Engineer: What is the target, and where does the binder sit?

Analyst: It is a bacterial cupin, possibly one domain of a larger protein. An antibody Fv is modelled against a patch made mostly of loops and strands. Every structure and outcome here is computed, with no binding measured.

Engineer: The target sequence is: MATHFTVPHAHFTTGMSVYPVGEGAPMHKHNCDEQVTLLEGTGECEIGGVITPLAYLDSTYIPAGIFHCFRNMGTTPMRILWVYDTVRVTRTFAADGIEVEHLSPADLMGNALSQ

The starting Fv is: VH: EVQLVESGGGLIQPGGSLRLSCAASGLTLSKYAMSWVRQAPGKGLEWVSVILGPDNTAYADSVKGRFTISRDNSKNTLYLQMNSLRAEDTAVYYCARQPNGEPSWGQGTLVTVSS VL: DIQMTQSPSSLSASVGDRVTITCQASQDIDNSLNWYQQKPGKAPKLLIYDATKLQTGVPSRFSGSGSGTDFTFTISSLQPEDIATYYCQQGWEVPLTFGQGTRLEIK

Predicted complex (target, then binder):
């Protein structure tokens, strides 16, 4: 489940995602820079092929165009806070190379986001 | 394409030990949460254990201290070491990937604990 | 620990009927709920994940709904090959508990 916040005239996008045990985002990249902070649970990230464990309040920086994913490594849900440095965010998945608009107007209606 | 094949089941006396194996193809085990799930004859499914990483494991209370989940990444094989076996451990044991869009269960291996 | 309660325990229905099975979690599990089909002598097969998402290759007559604590699995038009036992499972936190199962038979 993902939740985001929109403020008029903002130049960035922020939100939160919760991953149940054994879940995470598939490998993907964005058109923009991203920061991700771990708020609950334990996890790891893989950024540009490098795997790093994440603990409470660890933050990562992901430059635009770099493939990455996040994995819940704990026995309880993992919650992350994410910030993108643009308002129009895209995702390109490694598995199929398809670029989709992340946080499109349809996605902003409060439904869970696909990862 | 994804295949999980369990082996190592058999007839064992109470107090004995067995090691179950689950060989994977089409799937890199180290990238996913993997579980053992068992089913006693005529009964429902019971989760036994999950491995998320080398030091990230968990067990059902009924098997804690007796069973150990592990994996060998070089052989792409999941293991369940079962010690101090009891009659109530009699079941078909399945290895399964946590559902993250790719459903794969093995065929199961029967463990019978009887004197 | 999160307890998963399925209803009913068993069910008989005719080909073409709409079948509904429910699963209740003892605490909020968001949408972290899977539905499995198990035919006699076979391994379980995932049908629905994340409460509502149909697994690839699964017929569209199967569906899932709900979030939080109350979840529903539906077969819109029962077919003869749907004879099986159905299980829900929560994936929210360890232990990753299953419901007790619902045995479905054709009249």
């Amino acid at each position: 489940m993902a939740t985001h916040f929109t403020v008029p005239h903002a130049h960035f996008t922020t939100g939160m995602s919760v991953y149940p045990v054994g879940e995470g985002a598939p490998m993907h990249k964005h058109n923009c820079d991203e920061q991700v902070t771990l708020l609950e649970g334990t996890g790891e990230c893989e950024i540009g092929g490098v795997i790093t464990p994440l603990a409470y309040l660890d933050s990562t920086y992901i430059p635009a165009g770099i493939f990455h994913c996040f994995r819940n490594m704990g026995t309880t849900p993992m919650r992350i806070l994410w910030v993108y440095d643009t308002v129009r965010v895209t995702r390109t998945f490694a598995a199929d190379g398809i670029e989709v608009e992340h946080l499109s107007p349809a996605d902003l209606m409060g439904n869970a986001l696909s990862q | 394409e994804v295949q999980l094949v369990e082996s190592g089941g058999g007839l064992i006396q109470p107090g004995g030990s067995l090691r179950l194996s689950c060989a994977a193809s089409g799937l890199t085990l180290s990238k996913y949460a993997m579980s053992w799930v068992r089913q006693a004859p005529g009964k429902g499914l019971e989760w036994v254990s999950v491995i998320l990483g080398p030091d990230n494991t968990a067990y059902a209370d009924s098997v804690k201290g007796r069973f150990t989940i592990s994996r060998d990444n070089s052989k792409n094989t999941l293991y369940l070491q079962m010690n101090s076996l009891r009659a109530e451990d009699t079941a078909v044991y399945y290895c399964a990937r946590q559902p993250n869009g790719e459903p794969s269960w093995g065929q199961g291996t029967l463990v019978t604990v009887s004197s | 620990d999160i307890q998963m309660t399925q209803s009913p325990s068993s069910l008989s229905a005719s080909v073409g009927d709409r079948v509904t099975i429910t699963c209740q979690a003892s605490q909020d599990i968001d949408n972290s709920l899977n539905w499995y089909q198990q035919k006699p002598g076979k391994a379980p097969k995932l049908l629905i994940y994340d409460a509502t998402k149909l697994q690839t290759g699964v017929p569209s007559r199967f569906s899932g709904s709900g979030s939080g604590t109350d979840f529903t699995f539906t077969i819109s038009s029962l077919q003869p090959e749907d004879i099986a036992t159905y299980y829900c499972q929560q994936g929210w936190e360890v232990p990753l508990t299953f419901g007790q199962g619902t045995r479905l038979e054709i009249k």

Analyst: H: and L: mark the Fv's heavy and light chains, and unprefixed residues are the target's. Numbering runs sequentially along each chain.

Engineer: The first mutant has lysine in place of H:Pro99, which grazes Glu23, and glutamine in place of L:Val94, which rests on Thr75 and hydrogen-bonds to it backbone to backbone. How does it fare?

Analyst: It ranks worse, so the starting design remains the current lead. The lysine only skims Glu23 and Gln115, while the glutamine keeps the Thr75 contacts and reaches Val21. The backbone bond to Val21 moves from L:Gly91 to L:Trp92, suggesting that the longer side chain disturbs CDR-L3.

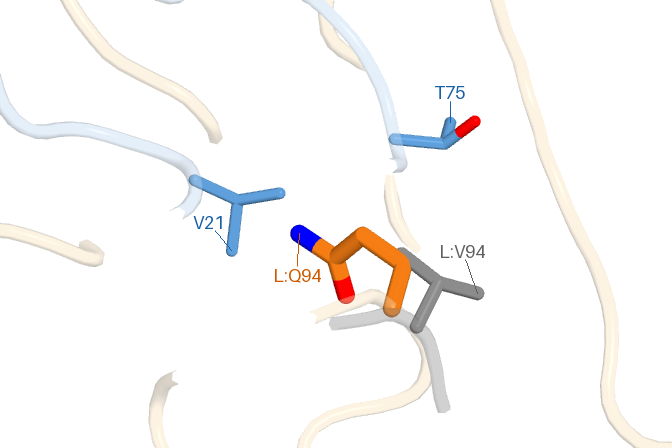
Glutamine in place of L:Val94 near Val21 and Thr75, with old side chains gray, new ones orange and target residues blue. Throughout, dashed lines are the polar contacts of just the one model drawn; the text follows the consensus of the predictions, so the two can differ.

Engineer: Next come arginine in place of H:Ser30 and isoleucine in place of H:Gly101, neither of which has a steady contact, plus asparagine for H:Pro99 and alanine for L:Val94. What happens?

Analyst: Predicted affinity rises, and this becomes the current lead. H:Arg30 forms a salt bridge with Glu44, and neighboring H:Lys31 gains one with Glu46, despite lying against the like-charged Arg71. H:Asn99 hydrogen-bonds to the Gly22 backbone, H:Ile101 meets Ala112 and Leu113, and L:Ala94 keeps the Thr75 contacts. Charge pairing and added nonpolar contact probably help, though no replacement is isolated.

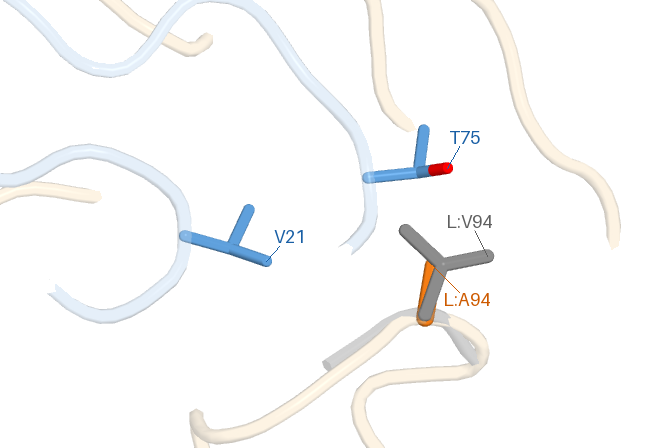
Alanine in place of L:Val94, with Val21 and Thr75.

Engineer: What about alanine in place of L:Ser32, which lies against Pro20, and lysine in place of L:Gly91, backbone-bonded to Val21?

Analyst: This mutant ranks higher and takes over as the current lead. Alanine offers Pro20 a small nonpolar surface. Lysine keeps the backbone bond, adds a side-chain hydrogen bond to the Val21 backbone and pairs with Glu23. Complementing that acid is a plausible reason, but either replacement may contribute.

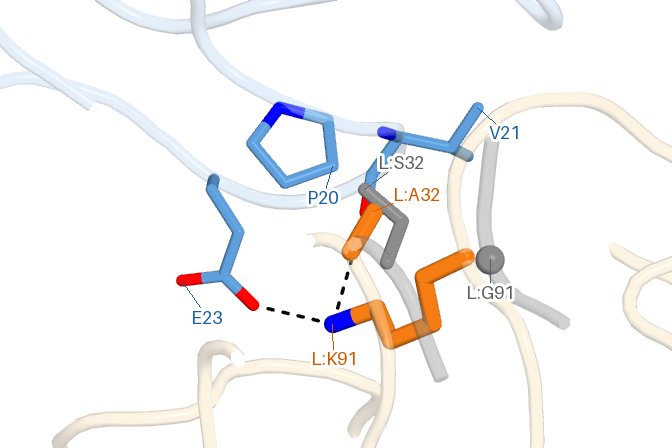
Lysine in place of L:Gly91 and alanine in place of L:Ser32, with Pro20, Val21 and Glu23.

Engineer: Suppose histidine goes in place of H:Lys31, which touches Glu46 and Arg71, and arginine in place of L:Asn31, which brushes Met1?

Analyst: The ranking is about level, so neither is kept. Histidine gives up the salt bridge but hydrogen-bonds to Arg71 without the charge repulsion, perhaps an even trade. The arginine still only brushes Met1.

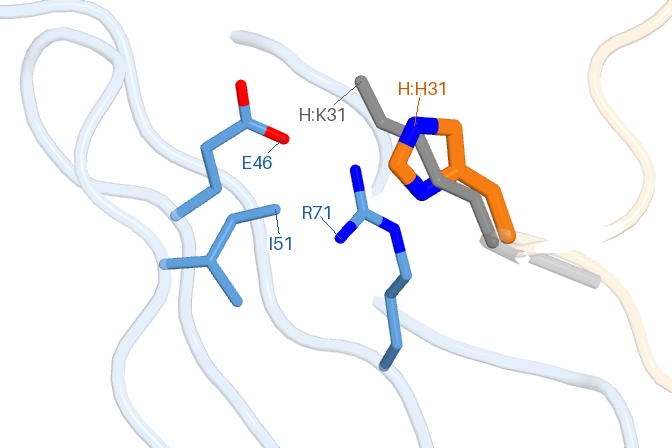
Histidine in place of H:Lys31, with Glu46, Ile51 and Arg71.

Engineer: H:Asn56 hydrogen-bonds to the Met73 backbone, and L:Trp92 covers Val18 and Pro77. How do tyrosine in place of the asparagine and isoleucine in place of the tryptophan do?

Analyst: Predicted affinity falls sharply. Tyrosine lies against Thr42 and Met73 without the hydrogen bond, and isoleucine reaches only Pro77. Either loss could matter; the broad indole seems suited to spanning those nonpolar residues.

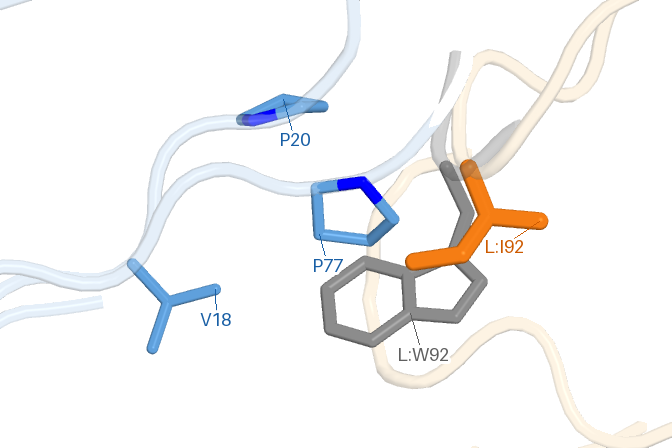
Isoleucine in place of L:Trp92, with Val18, Pro20 and Pro77.

Engineer: Another mutant has isoleucine in place of H:Thr57, which skims Thr75, and glycine in place of H:Asn100, which contacts Glu23 through backbone and side chain. It adds glutamine for L:Trp92 and asparagine for L:Leu96, which sits against Val21. The result?

Analyst: It ranks far lower. The isoleucine finds no steady partner, glycine keeps only the backbone bond to Glu23, glutamine misses Val18, and asparagine hardly reaches Val21. The side-chain bonds from H:Asn99 and L:Lys91 to the target backbone also go. Polar groups probably serve these nonpolar spots poorly, among several possible causes.

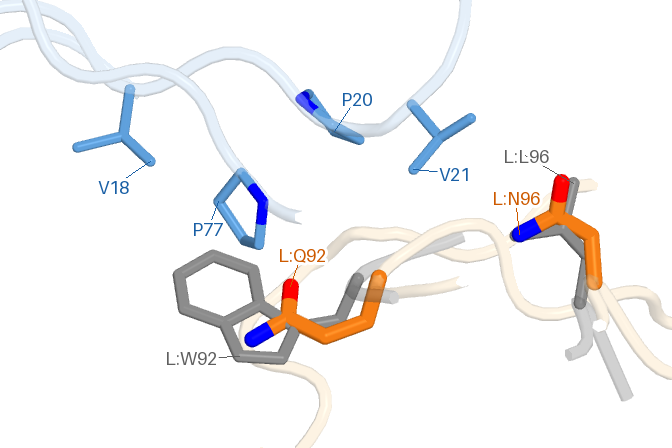
Glutamine in place of L:Trp92 and asparagine in place of L:Leu96, with Val18, Pro20, Val21 and Pro77.

Engineer: And tyrosine in place of H:Thr57, near Thr75, with lysine in place of H:Asn99, bonded to Gly22?

Analyst: Predicted affinity is essentially unchanged, and the current lead stays. Both new side chains only graze the target. The Gly22 bond disappears, as does the bond from H:Asn56 to Met73, although that asparagine stays in contact. Neither bond appears essential.

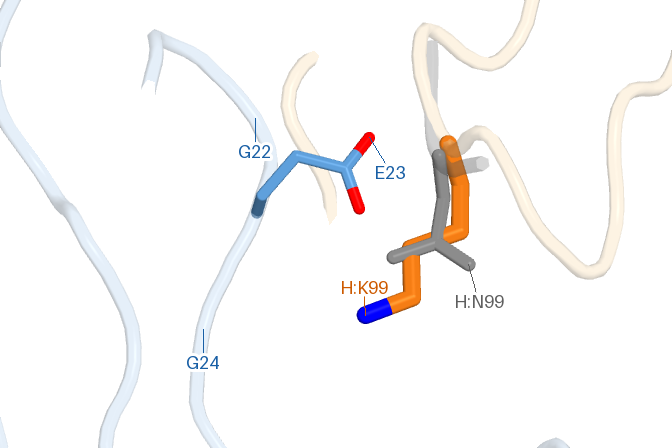
Lysine in place of H:Asn99, with Gly22, Glu23 and Gly24.

Engineer: Consider leucine in place of H:Ala33, which brushes Gly22, and tyrosine in place of H:Leu52, which lies on Met73 and Gly74. With them come isoleucine for L:Gln55, which has no steady contact, and tyrosine for L:Trp92. How do they compare?

Analyst: The combination is computed to be strongly unfavorable. H:Leu33 meets Val21 and Gly22, H:Tyr52 extends to Thr75, and L:Ile55 stays out of contact. L:Tyr92 loses Val18 despite being aromatic. That loss, or crowding from the larger heavy-chain residues, may be responsible.

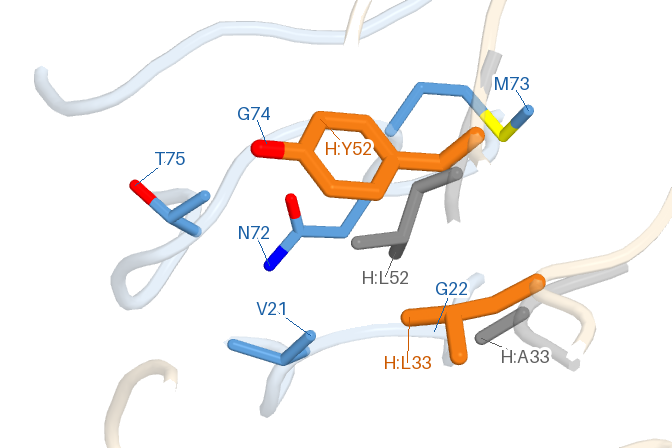
Tyrosine in place of H:Leu52 and leucine in place of H:Ala33, with Val21, Gly22 and Asn72 through Thr75.

Engineer: H:Arg30 pairs with Glu44, H:Glu102 touches Gln115, L:Asp30 touches Met1, and L:Leu96 touches Val21. What if tyrosine, serine, tryptophan and methionine, respectively, take their places?

Analyst: That mutant ranks worse. Tyrosine swaps the salt bridge for contact with Ile51, serine only skims Gln115, and tryptophan has no steady partner. Methionine still meets Val21, so the weakened contacts elsewhere are likelier causes.

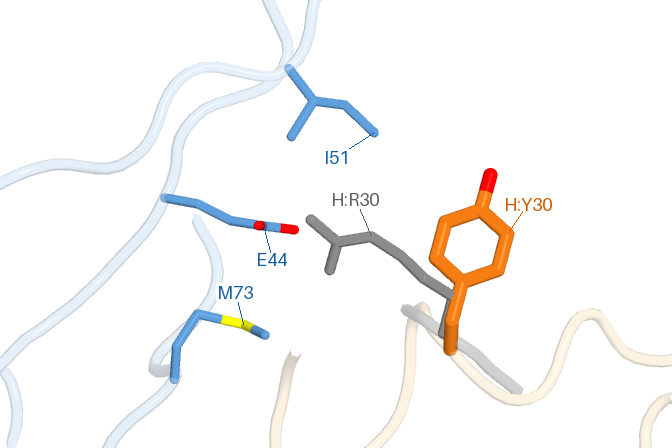
Tyrosine in place of H:Arg30, with Glu44, Ile51 and Met73.

Engineer: Now take tyrosine in place of H:Gly53, which grazes Met73, and phenylalanine in place of H:Gln98, which grazes Val21 through Glu23. Add glutamine for H:Asn100, at Glu23, and leucine for L:Ala32, at Pro20. What is predicted?

Analyst: It ranks far worse, and its placement on the target is too uncertain to read contacts from. Every replacement adds bulk, so crowding is possible but remains a guess.

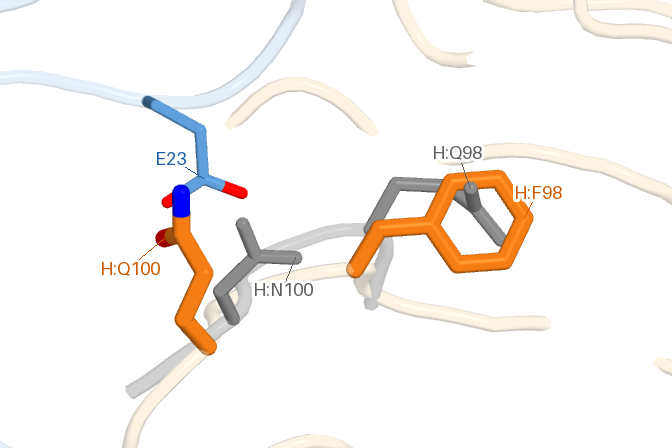
Glutamine in place of H:Asn100 and phenylalanine in place of H:Gln98 near Glu23, with the mutant laid onto the earlier design's pose.

Engineer: How about tyrosine in place of H:Leu52, on Met73 and Gly74, with aspartate in place of H:Asn56, bonded to Met73?

Analyst: Predicted affinity is much lower. Tyrosine leaves Gly74 and lies along Arg71, Asn72 and Met73. Aspartate touches Met73, but its side chain cannot donate a hydrogen bond. Both mutants with this tyrosine fare badly, hinting that the ring fits poorly, though it never appears alone.

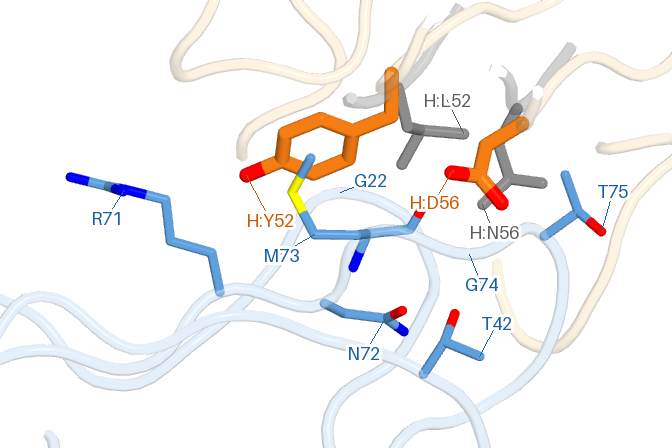
Tyrosine in place of H:Leu52 and aspartate in place of H:Asn56, with Gly22, Thr42 and Arg71 through Thr75.

Engineer: What of threonine in place of that same H:Leu52, plus serine in place of H:Lys31, beside Glu46 and Arg71?

Analyst: The mutant ranks about the same and is not carried forward. Threonine retains Met73 and Gly74 and hydrogen-bonds to the Met73 backbone, so a compact side chain seems to fit. Serine only brushes Arg71, again suggesting that the Glu46 bridge is dispensable.

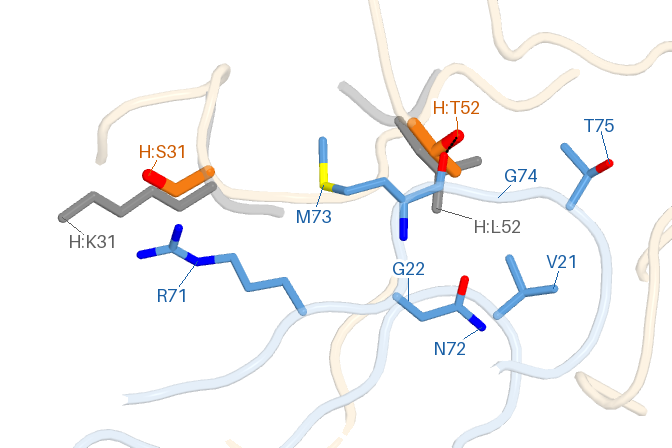
Threonine in place of H:Leu52 and serine in place of H:Lys31, with Val21, Gly22 and Arg71 through Thr75.

Engineer: And tyrosine in place of H:Asn99, at Gly22, with valine in place of L:Leu96, at Val21?

Analyst: Predicted affinity holds roughly steady, leaving the current lead in place. Tyrosine skims Gly22, Glu23 and Pro26 without the hydrogen bond, and H:Ile101 loses Ala112. Valine preserves the Val21 contact, so a smaller nonpolar residue apparently suffices.

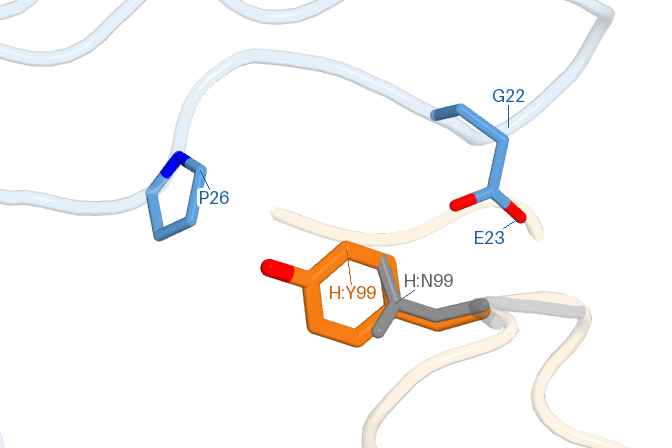
Tyrosine in place of H:Asn99, with Gly22, Glu23 and Pro26.

Engineer: Take glutamine in place of H:Arg30, paired with Glu44, and leucine in place of H:Ile101, on Ala112. Methionine also replaces L:Ala32, at Pro20, and phenylalanine replaces L:Ala94, at Thr75. Where does that land?

Analyst: It ranks much lower, and the Fv shifts on the target. Glutamine has no steady contact, leucine moves to Pro26, methionine adds Val18 and Pro77, and phenylalanine adds Val21. Meanwhile H:Lys31 loses Glu46 and Arg71, and H:Leu52 loses Gly74. The larger light-chain residues may displace a heavy chain that now lacks its Glu44 anchor.

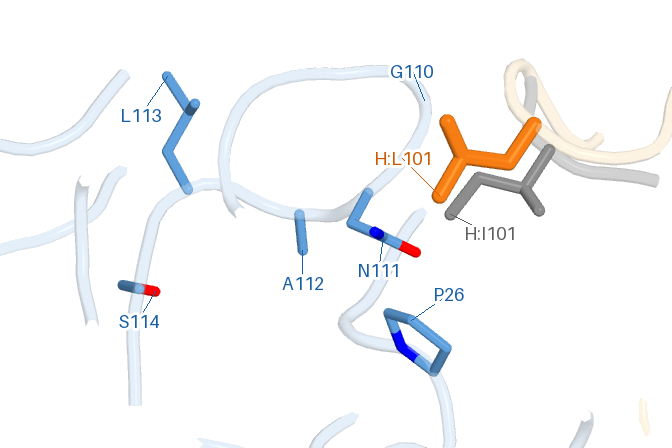
Leucine in place of H:Ile101, with Pro26 and Gly110 through Ser114.

Engineer: What follows from glutamine in place of H:Leu52, on Met73 and Gly74, and methionine in place of L:Lys91, which engages Val21 and Glu23?

Analyst: Predicted affinity falls steeply. Glutamine hydrogen-bonds to the Asn72 and Gly74 backbones, but methionine keeps only the backbone bond to Val21. Glu23 loses its salt bridge and sits near the like-charged L:Asp50, while H:Lys31 and H:Asn99 also lose contacts. The missing positive charge is a likely cause, though glutamine may share the blame.

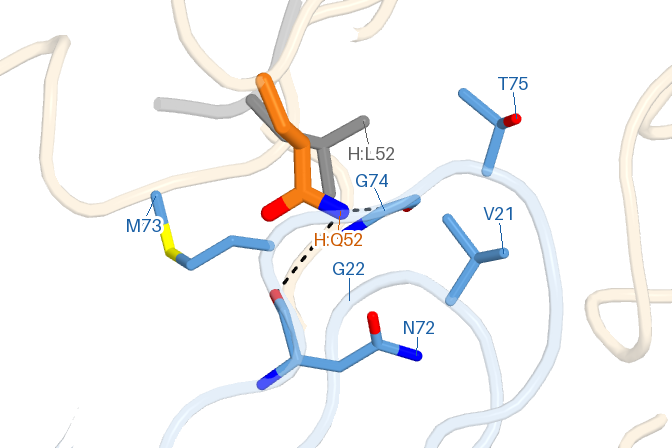
Glutamine in place of H:Leu52, with Val21, Gly22 and Asn72 through Thr75.

Engineer: Which design is best overall?

Analyst: The third mutant, carrying H:Arg30, H:Asn99, H:Ile101, L:Ala32, L:Lys91 and L:Ala94. It ranks far better than the start, and its interface is predicted with confidence.

Its sequence is: VH: EVQLVESGGGLIQPGGSLRLSCAASGLTLRKYAMSWVRQAPGKGLEWVSVILGPDNTAYADSVKGRFTISRDNSKNTLYLQMNSLRAEDTAVYYCARQNNIEPSWGQGTLVTVSS VL: DIQMTQSPSSLSASVGDRVTITCQASQDIDNALNWYQQKPGKAPKLLIYDATKLQTGVPSRFSGSGSGTDFTFTISSLQPEDIATYYCQQKWEAPLTFGQGTRLEIK

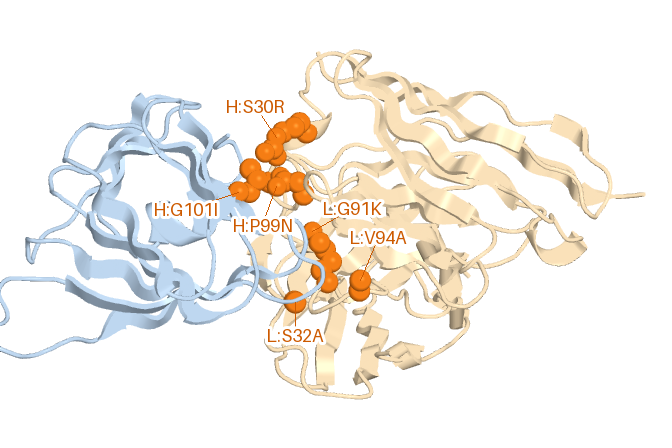
The whole final complex, target pale blue and binder pale orange, with side chains that differ from the start as orange spheres.

Engineer: So what does this target want from a binder?

Analyst: With the caveat that replacements always come in groups, the predictions favor positive charges at L:91 and H:30, facing Glu23 and Glu44, with H:Asn100 also bonding to Glu23. They favor tryptophan at L:92 across Val18 and Pro77, an aliphatic residue at L:96 against Val21, and leucine or threonine at H:52 beside Met73 and Gly74. Small residues suit L:32 and L:94, leaving CDR-L3 to make its backbone bonds with Val21 and Thr75. Asparagine is the safest choice at H:56, while H:31 and H:99 tolerate variety. The predictions argue against removing those two charges, shrinking L:Trp92, or putting bulky side chains at H:52, L:32 and L:94, even when they add contacts.